A minibinder for a Tepidiforma dual specificity protein phosphatase-like protein

A phenylalanine on a surface loop marked the site on this target, a dual specificity protein phosphatase-like protein from Tepidiforma. Leucines and a proline lay beside it, with arginines nearby. All structures and binding outcomes described here were predicted by computer, not measured.

Target sequence: MLEDSSLEHLPPVLRPRASLVLPGGAIPYIHTSIWMGGAHTLQGETIHPAAISASWLVDCAGEMPGTYRAAAAAHLSCVFADLEARFLPSRHILPVVDRLTEAVIDPGAAPPAVYIMCSHGMNRSGLVTGLLLRRLGFAADEAIARIRAARRGALSNDSFVDLIRRA

Starting binder sequence: VLEFEDVDLEELKEYLVSMIRNPDSDSEEARYFLRAYIHIVFFYYEDDEDELRETIREIIEVLQEYEGFEELFEELAEDHPRFPLFLR

In silico complex, binder last:
Amino acid sequence: MLEDSSLEHLPPVLRPRASLVLPGGAIPYIHTSIWMGGAHTLQGETIHPAAISASWLVDCAGEMPGTYRAAAAAHLSCVFADLEARFLPSRHILPVVDRLTEAVIDPGAAPPAVYIMCSHGMNRSGLVTGLLLRRLGFAADEAIARIRAARRGALSNDSFVDLIRRA
Amino acid sequence: VLEFEDVDLEELKEYLVSMIRNPDSDSEEARYFLRAYIHIVFFYYEDDEDELRETIREIIEVLQEYEGFEELFEELAEDHPRFPLFLR
Repeated sequence: MLEDSSLEHLPPVLRPRASLVLPGGAIPYIHTSIWMGGAHTLQGETIHPAAISASWLVDCAGEMPGTYRAAAAAHLSCVFADLEARFLPSRHILPVVDRLTEAVIDPGAAPPAVYIMCSHGMNRSGLVTGLLLRRLGFAADEAIARIRAARRGALSNDSFVDLIRRA
Repeated sequence: VLEFEDVDLEELKEYLVSMIRNPDSDSEEARYFLRAYIHIVFFYYEDDEDELRETIREIIEVLQEYEGFEELFEELAEDHPRFPLFLR
């Protein structure tokens, strides 16, 4: 358990927070809960390090504390800038989305949770979350609506919204 | 399922240079994008040391002009141990 040693060194405002976008069991045969959040945000629930230890962590900003990165069952680096879509490293992002999809649909090895994280938990994590939801069969408008309902202000980058719609 | 055009690293670099050299730009936002750019460069050129070195050297002057560079340097060196080697 990482609770005492890892939490005592982090001020509360710096602890990562996440919001639940898709509860496990919401769609048939998908038992993984999909969370979205940020390393530097006041929205959402503080992620306890123990919750990370069985979960996959997708790090879209490179800002997750080392204790979270080390504790996660899997850590996928997916660092990119919150700019227009023409600046996106598709060769970096798309394989991560594919790997997330494969993990979530694996009936014997799916993690209980995936945490898709960036800095503020709004655009970069929103893009990756949206693309994952599309791969899981959600229509574009439903994927976008779920993300925006889970995190106020999410998906304010119109280029990222357009990519989710075209998925 | 989804395919979208990959980033043009030269175009991204030009955008970042203009941001750093614009006195009205947000310094924290610049740090953020510089960090992302370096991560992408290391990812794309991990197996091509000549291209990696050339690419880093092309932006190194701009990196050193960024006021937050010392703090950013420590973060980048932790994530990419080879990064400090290109500053010499």

That phenylalanine was target F87, and binder V7, E11, L12 and Y15 gathered around it. The binder's N-terminal loop ran along target L88 to R91, while its second helix covered target V79 to L83 and reached R91 and H92. Every change below was made in the binder, on the best design so far, called the reference.

Design 1. V1E+V7W+Y32E. In the N-terminal loop, V1 had grazed target R135, and V7 had packed against target F87, L88 and P89, with a backbone hydrogen bond to L88. Y32, in helix 2, had leaned on and hydrogen-bonded to target R124. In this variant, predicted recognition of the target was far poorer, and no reliable binding pose emerged. Tryptophan may have been too bulky for the valine's place, but no change was tested alone.

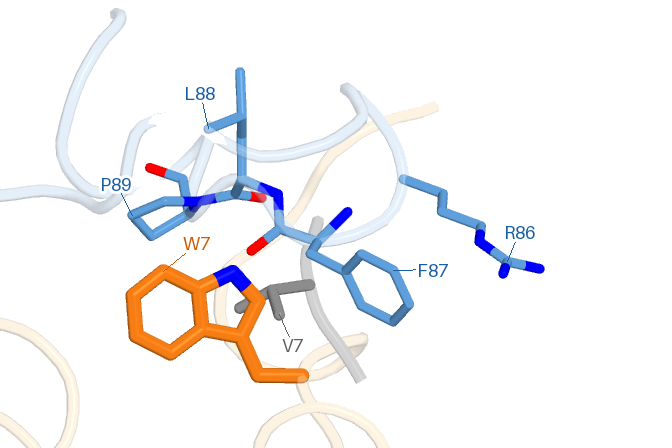
V7W beside target R86, F87, L88 and P89, with the old side chain gray, the new one orange and target residues blue. Each close-up shows one of several predicted models, with close polar atoms joined by dashes; the text goes by what most predictions agree on, which may be fewer bonds.

Design 2. D6E. Loop residue D6 had hydrogen-bonded to target S90 and formed a salt bridge with target R91. Due to D6E, the modelled interaction was undermined, and the binder could not be placed with confidence. Glutamate kept the charge, so its extra methylene probably put the carboxylate out of register with these partners.

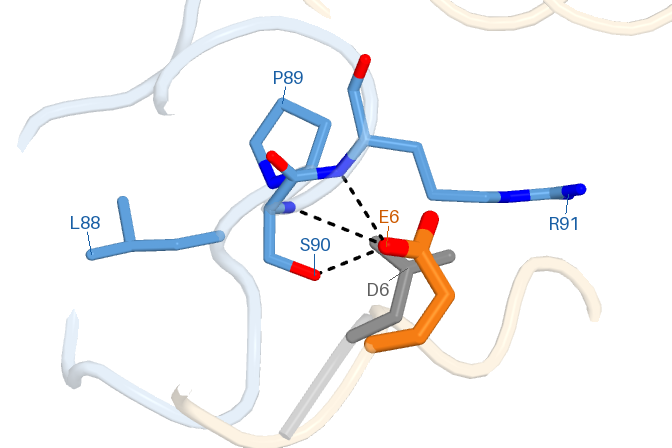
D6E beside target L88, P89, S90 and R91.

Design 3. S18G+E29R+Y44F. Neither S18 in helix 1 nor E29 in helix 2 had kept contact with the target, while Y44 in helix 2 had rested on target P89 and R91. The binder bearing these changes was predicted to stick better than the reference, and replaced it. G18 and R29 made no lasting contact, and F44 kept the tyrosine's partners. The hydroxyl thus seemed dispensable, though the gain could not be assigned to any one change.

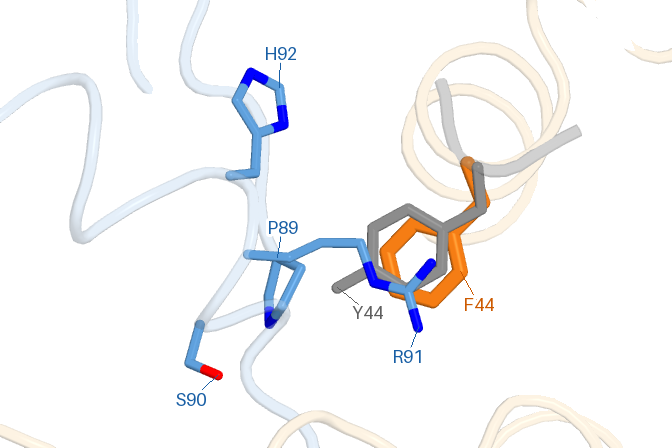
Y44F beside target P89, S90, R91 and H92.

Design 4. L16Y. L16, in helix 1, had made no stable contact with the target. The change was evaluated for its effect on binding, and the computed call was strongly unfavorable. Y16 only brushed target A81. Binder Y32 picked up target A81 and D82, and binder D79 paired with target R69, but binder R35 lost its hydrogen bonds to the target backbone at A61 and G62. The larger ring may have disturbed the packing of the binder's helices.

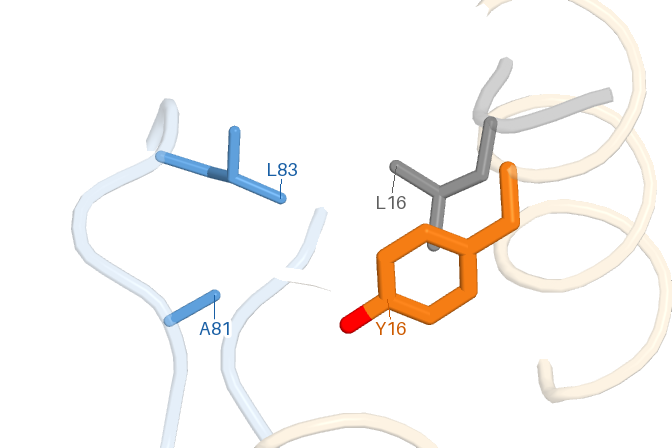
L16Y near target A81 and L83.

Design 5. L2Q. L2, in the N-terminal loop, had lain against target A167. The variant was compared with the reference, and its predicted binding was judged equivalent, so the change was not kept. Q2 just reached target L94. The leucine's hydrophobic contact apparently contributed little.

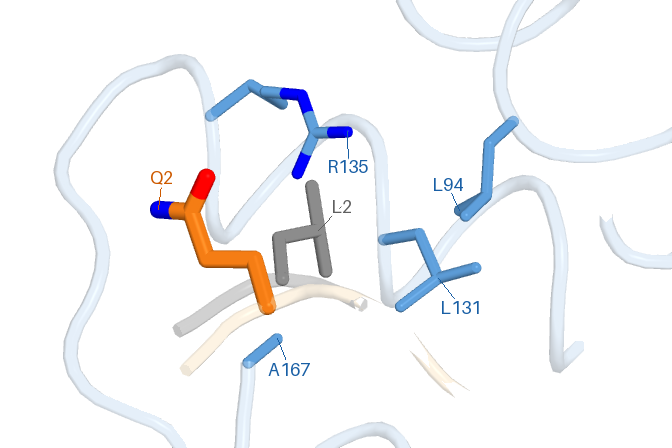
L2Q near target L94, L131, R135 and A167.

Design 6. V1I+D6K+F33Y. V1 had no persistent partner, D6 had engaged target P89, S90 and R91, and F33 in helix 2 had packed against target L83. In this variant, computed recognition of the target was much poorer, with no dependable pose. D6K was the likeliest cause, since it swapped a salt bridge for a positive charge beside R91, but the changes were made together.

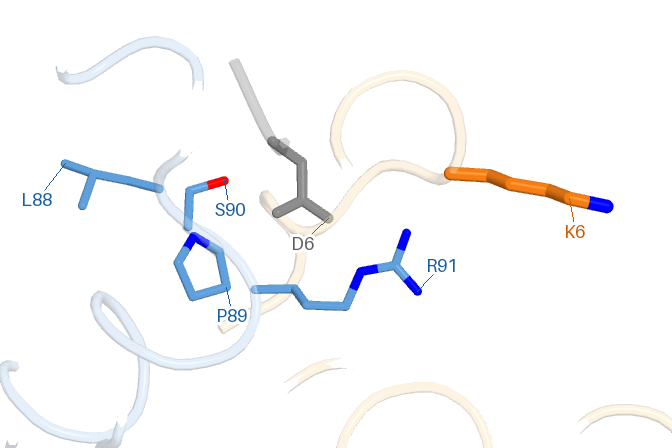
D6K beside target L88, P89, S90 and R91, with the variant laid onto the earlier design's pose.

Design 7. D79Q. D79, in helix 4, had not been in steady contact with the target. Due to D79Q, the predicted interaction was reinforced, and this design became the reference. Q79 hydrogen-bonded to the backbone of target G62 and lay against target R69. Binder E78 gained a salt bridge to R69, binder L2 reached target L131, and binder R35 traded its hydrogen bonds to A61 and G62 for packing against target E63. The longer, neutral amide could donate a hydrogen bond where aspartate could not, which probably helped seat helix 4.

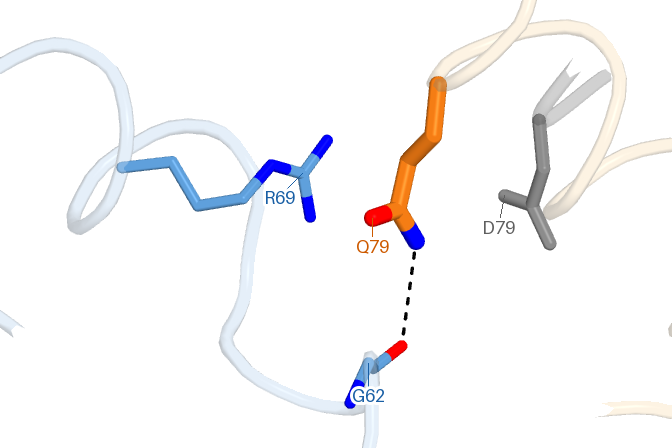
D79Q beside target G62 and R69.

Design 8. L12Y. L12, in helix 1, had packed against target F87. The binder bearing L12Y was expected to stick less well than the reference. Y12 still met F87, so the contacts did not explain the decline. A larger, more polar side chain may have fitted this hydrophobic cluster poorly.

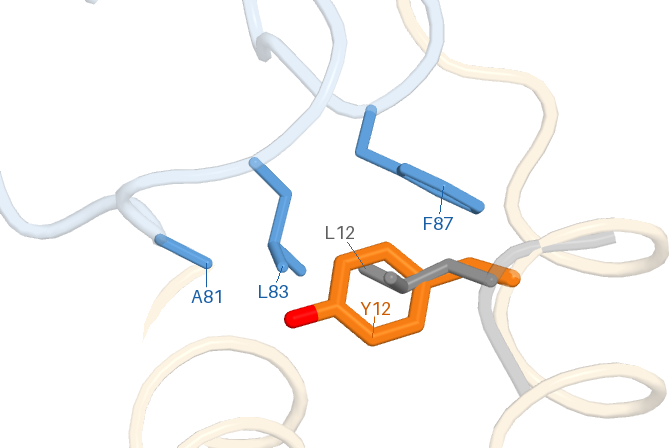
L12Y near target A81, L83 and F87.

Design 9. L2N. In the current reference, L2 had rested on target L131, R166 and A167. The predicted effect of L2N on binding was neutral, and the reference stood. N2 only skimmed target L94, while binder F4 added a contact with target I93. As with glutamine, a polar side chain was tolerated, suggesting that this end of the loop bore little load.

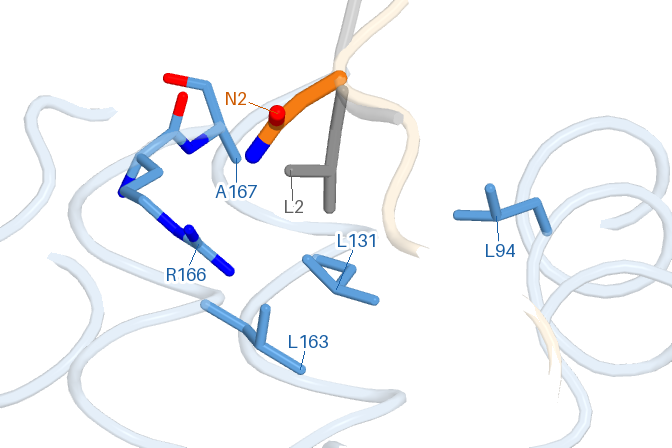
L2N near target L94, L131, L163, R166 and A167.

Design 10. E78Y. E78, in helix 4, had formed a salt bridge with target R69. Set against the reference, the variant's modelled binding was judged far worse. Y78 found no lasting partner, binder Q79 came off R69, and binder R35 came off target E63. Removing the negative charge probably loosened this whole edge of the interface.

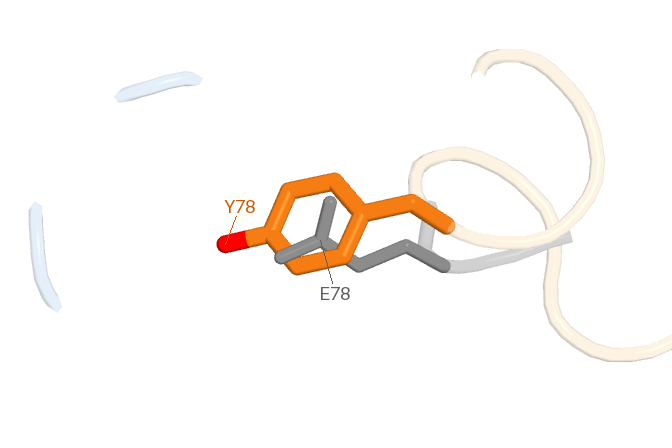
E78Y, with the old binder laid onto the new pose and no target residue close enough to draw.

Design 11. F33Y. F33 had lain against target A81 and L83. In the F33Y variant, predicted recognition of the target was intact but no better, and the change was not adopted. Y33 kept L83, though not A81. The hydroxyl seemed to be tolerated, making F33Y an unlikely cause of the loss in design 6.

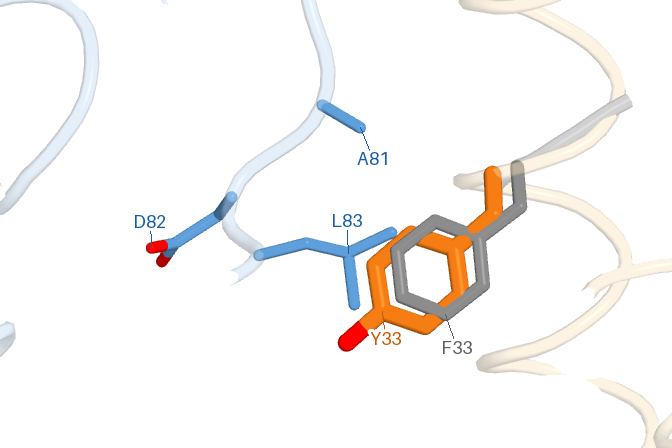
F33Y beside target A81, D82 and L83.

Design 12. E75A. E75, in helix 4, had only grazed target G62. Due to E75A, the computed interaction was severely undermined. A75 made no steady contact, and the binder shifted on the target. Binder Y15 lost target L83, F33 lost A81 and R35 lost E63, while binder Y32 moved onto target A81 and D82. The glutamate's faint contact did not account for so large an effect; it may have helped organize neighboring binder side chains.

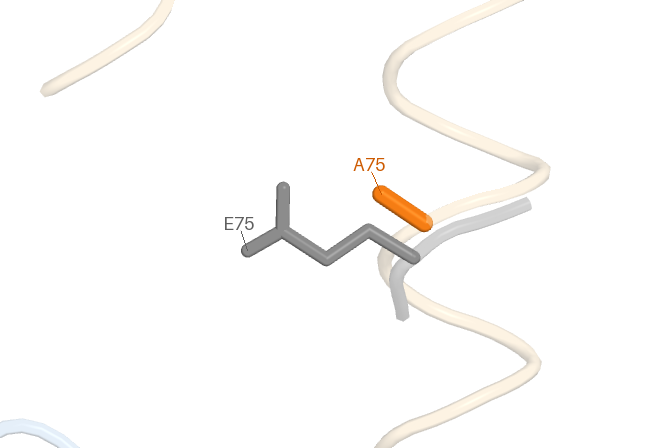
E75A, with the old binder laid onto the new pose and no target residue near enough to show.

Design 13. E78D. E78 had been paired with target R69. The binder bearing E78D was predicted to stick about as well as the reference, which was retained. D78 preserved the salt bridge. Taken with E78Y, this suggested that charge mattered more than length here, perhaps because the flexible arginine could adjust.

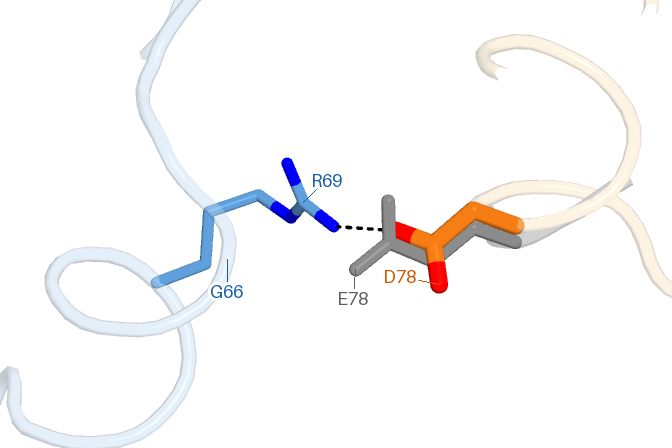
E78D beside target G66 and R69.

Design 14. F44L. F44, in helix 2, had packed against target R91. The change was assessed for binding, and the prediction was strongly unfavorable, with no trustworthy pose. Both tyrosine and phenylalanine had supported a pose, so a flat aromatic ring probably gave the arginine a surface that branched leucine could not.

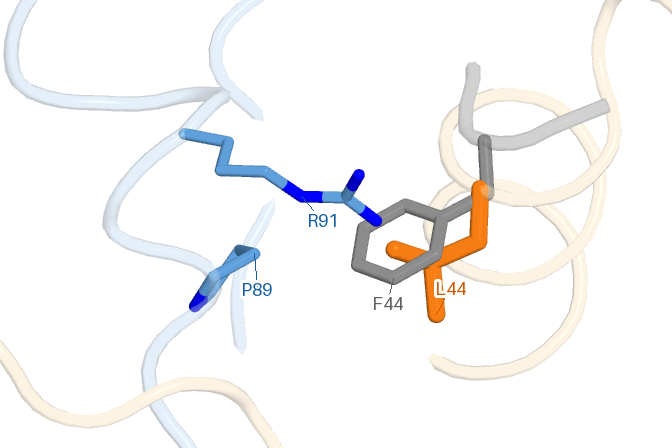
F44L beside target P89 and R91.

Design 15. Y32S. By this point, Y32 had been only lightly touching target E63, S119 and H120. The variant's predicted binding was judged better, and it became the reference. S32 brushed target E63 and R124, and binder R35 gained packing against target G62. Removing a bulky ring that made little contact may have let helix 2 settle more comfortably.

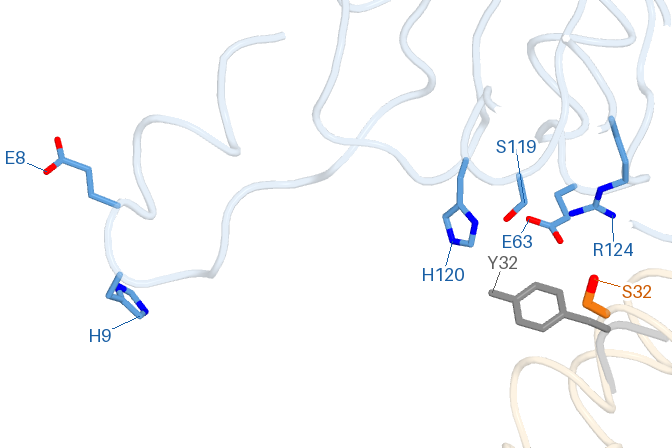
Y32S near target E63, S119, H120 and R124.

Design 16. D6G. D6 had packed against target P89 and R91, hydrogen-bonded to S90 and R91, and formed a salt bridge with R91. In the D6G variant, modelled recognition of the target was far poorer. G6 barely reached target R86 and L88, and binder V7 lost its backbone hydrogen bond to L88, although binder F4 gained target I93. Without the carboxylate, and with a more flexible backbone, the loop probably slipped out of register.

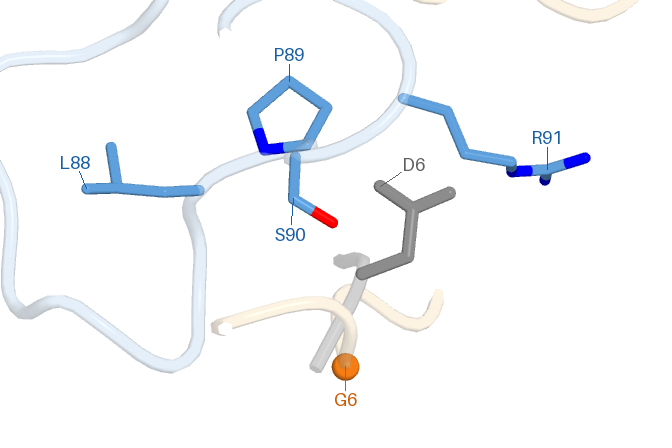
D6G beside target L88, P89, S90 and R91.

The best design overall was design 15, carrying S18G+E29R+Y32S+Y44F+D79Q. It was predicted to bind far better than the starting binder, with a confidently modelled interface.

Final binder sequence: VLEFEDVDLEELKEYLVGMIRNPDSDSERARSFLRAYIHIVFFFYEDDEDELRETIREIIEVLQEYEGFEELFEELAEQHPRFPLFLR

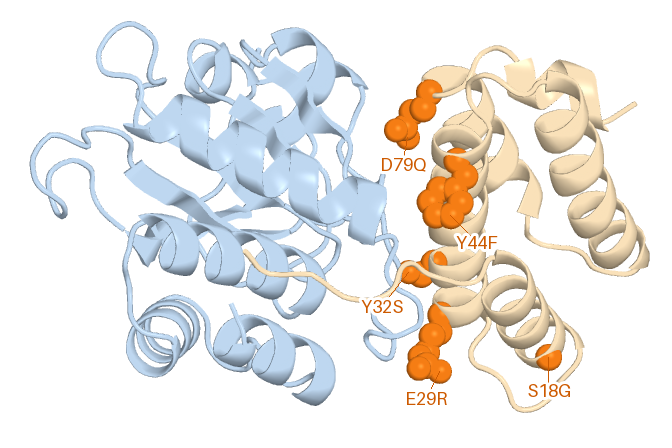
The final complex, with the target pale blue, the binder pale orange and side chains that differ from the start as orange spheres.

For this target, the predictions favored a binder anchored on the stretch from F87 to R91. That meant aspartate at binder position 6 against target S90 and R91, rather than glutamate or glycine, and an aromatic ring at 44 against R91. Around target F87, they favored leucine over tyrosine at binder 12. Binder F4, V7, E11, Y15, A36, H39, I40 and F43 also lined the interface, although none was tested alone.

At target G62 and R69, the predictions favored an acidic side chain of either length at binder 78, glutamine at 79 and retention of E75. Serine was preferred to tyrosine at binder 32, position 33 accepted phenylalanine or tyrosine, and position 2 tolerated polar amides. The changes to avoid, by these predictions, were disturbing D6, removing the ring at 44 or the charge at 78, trimming E75 to alanine, and putting tyrosine in place of L12 or L16.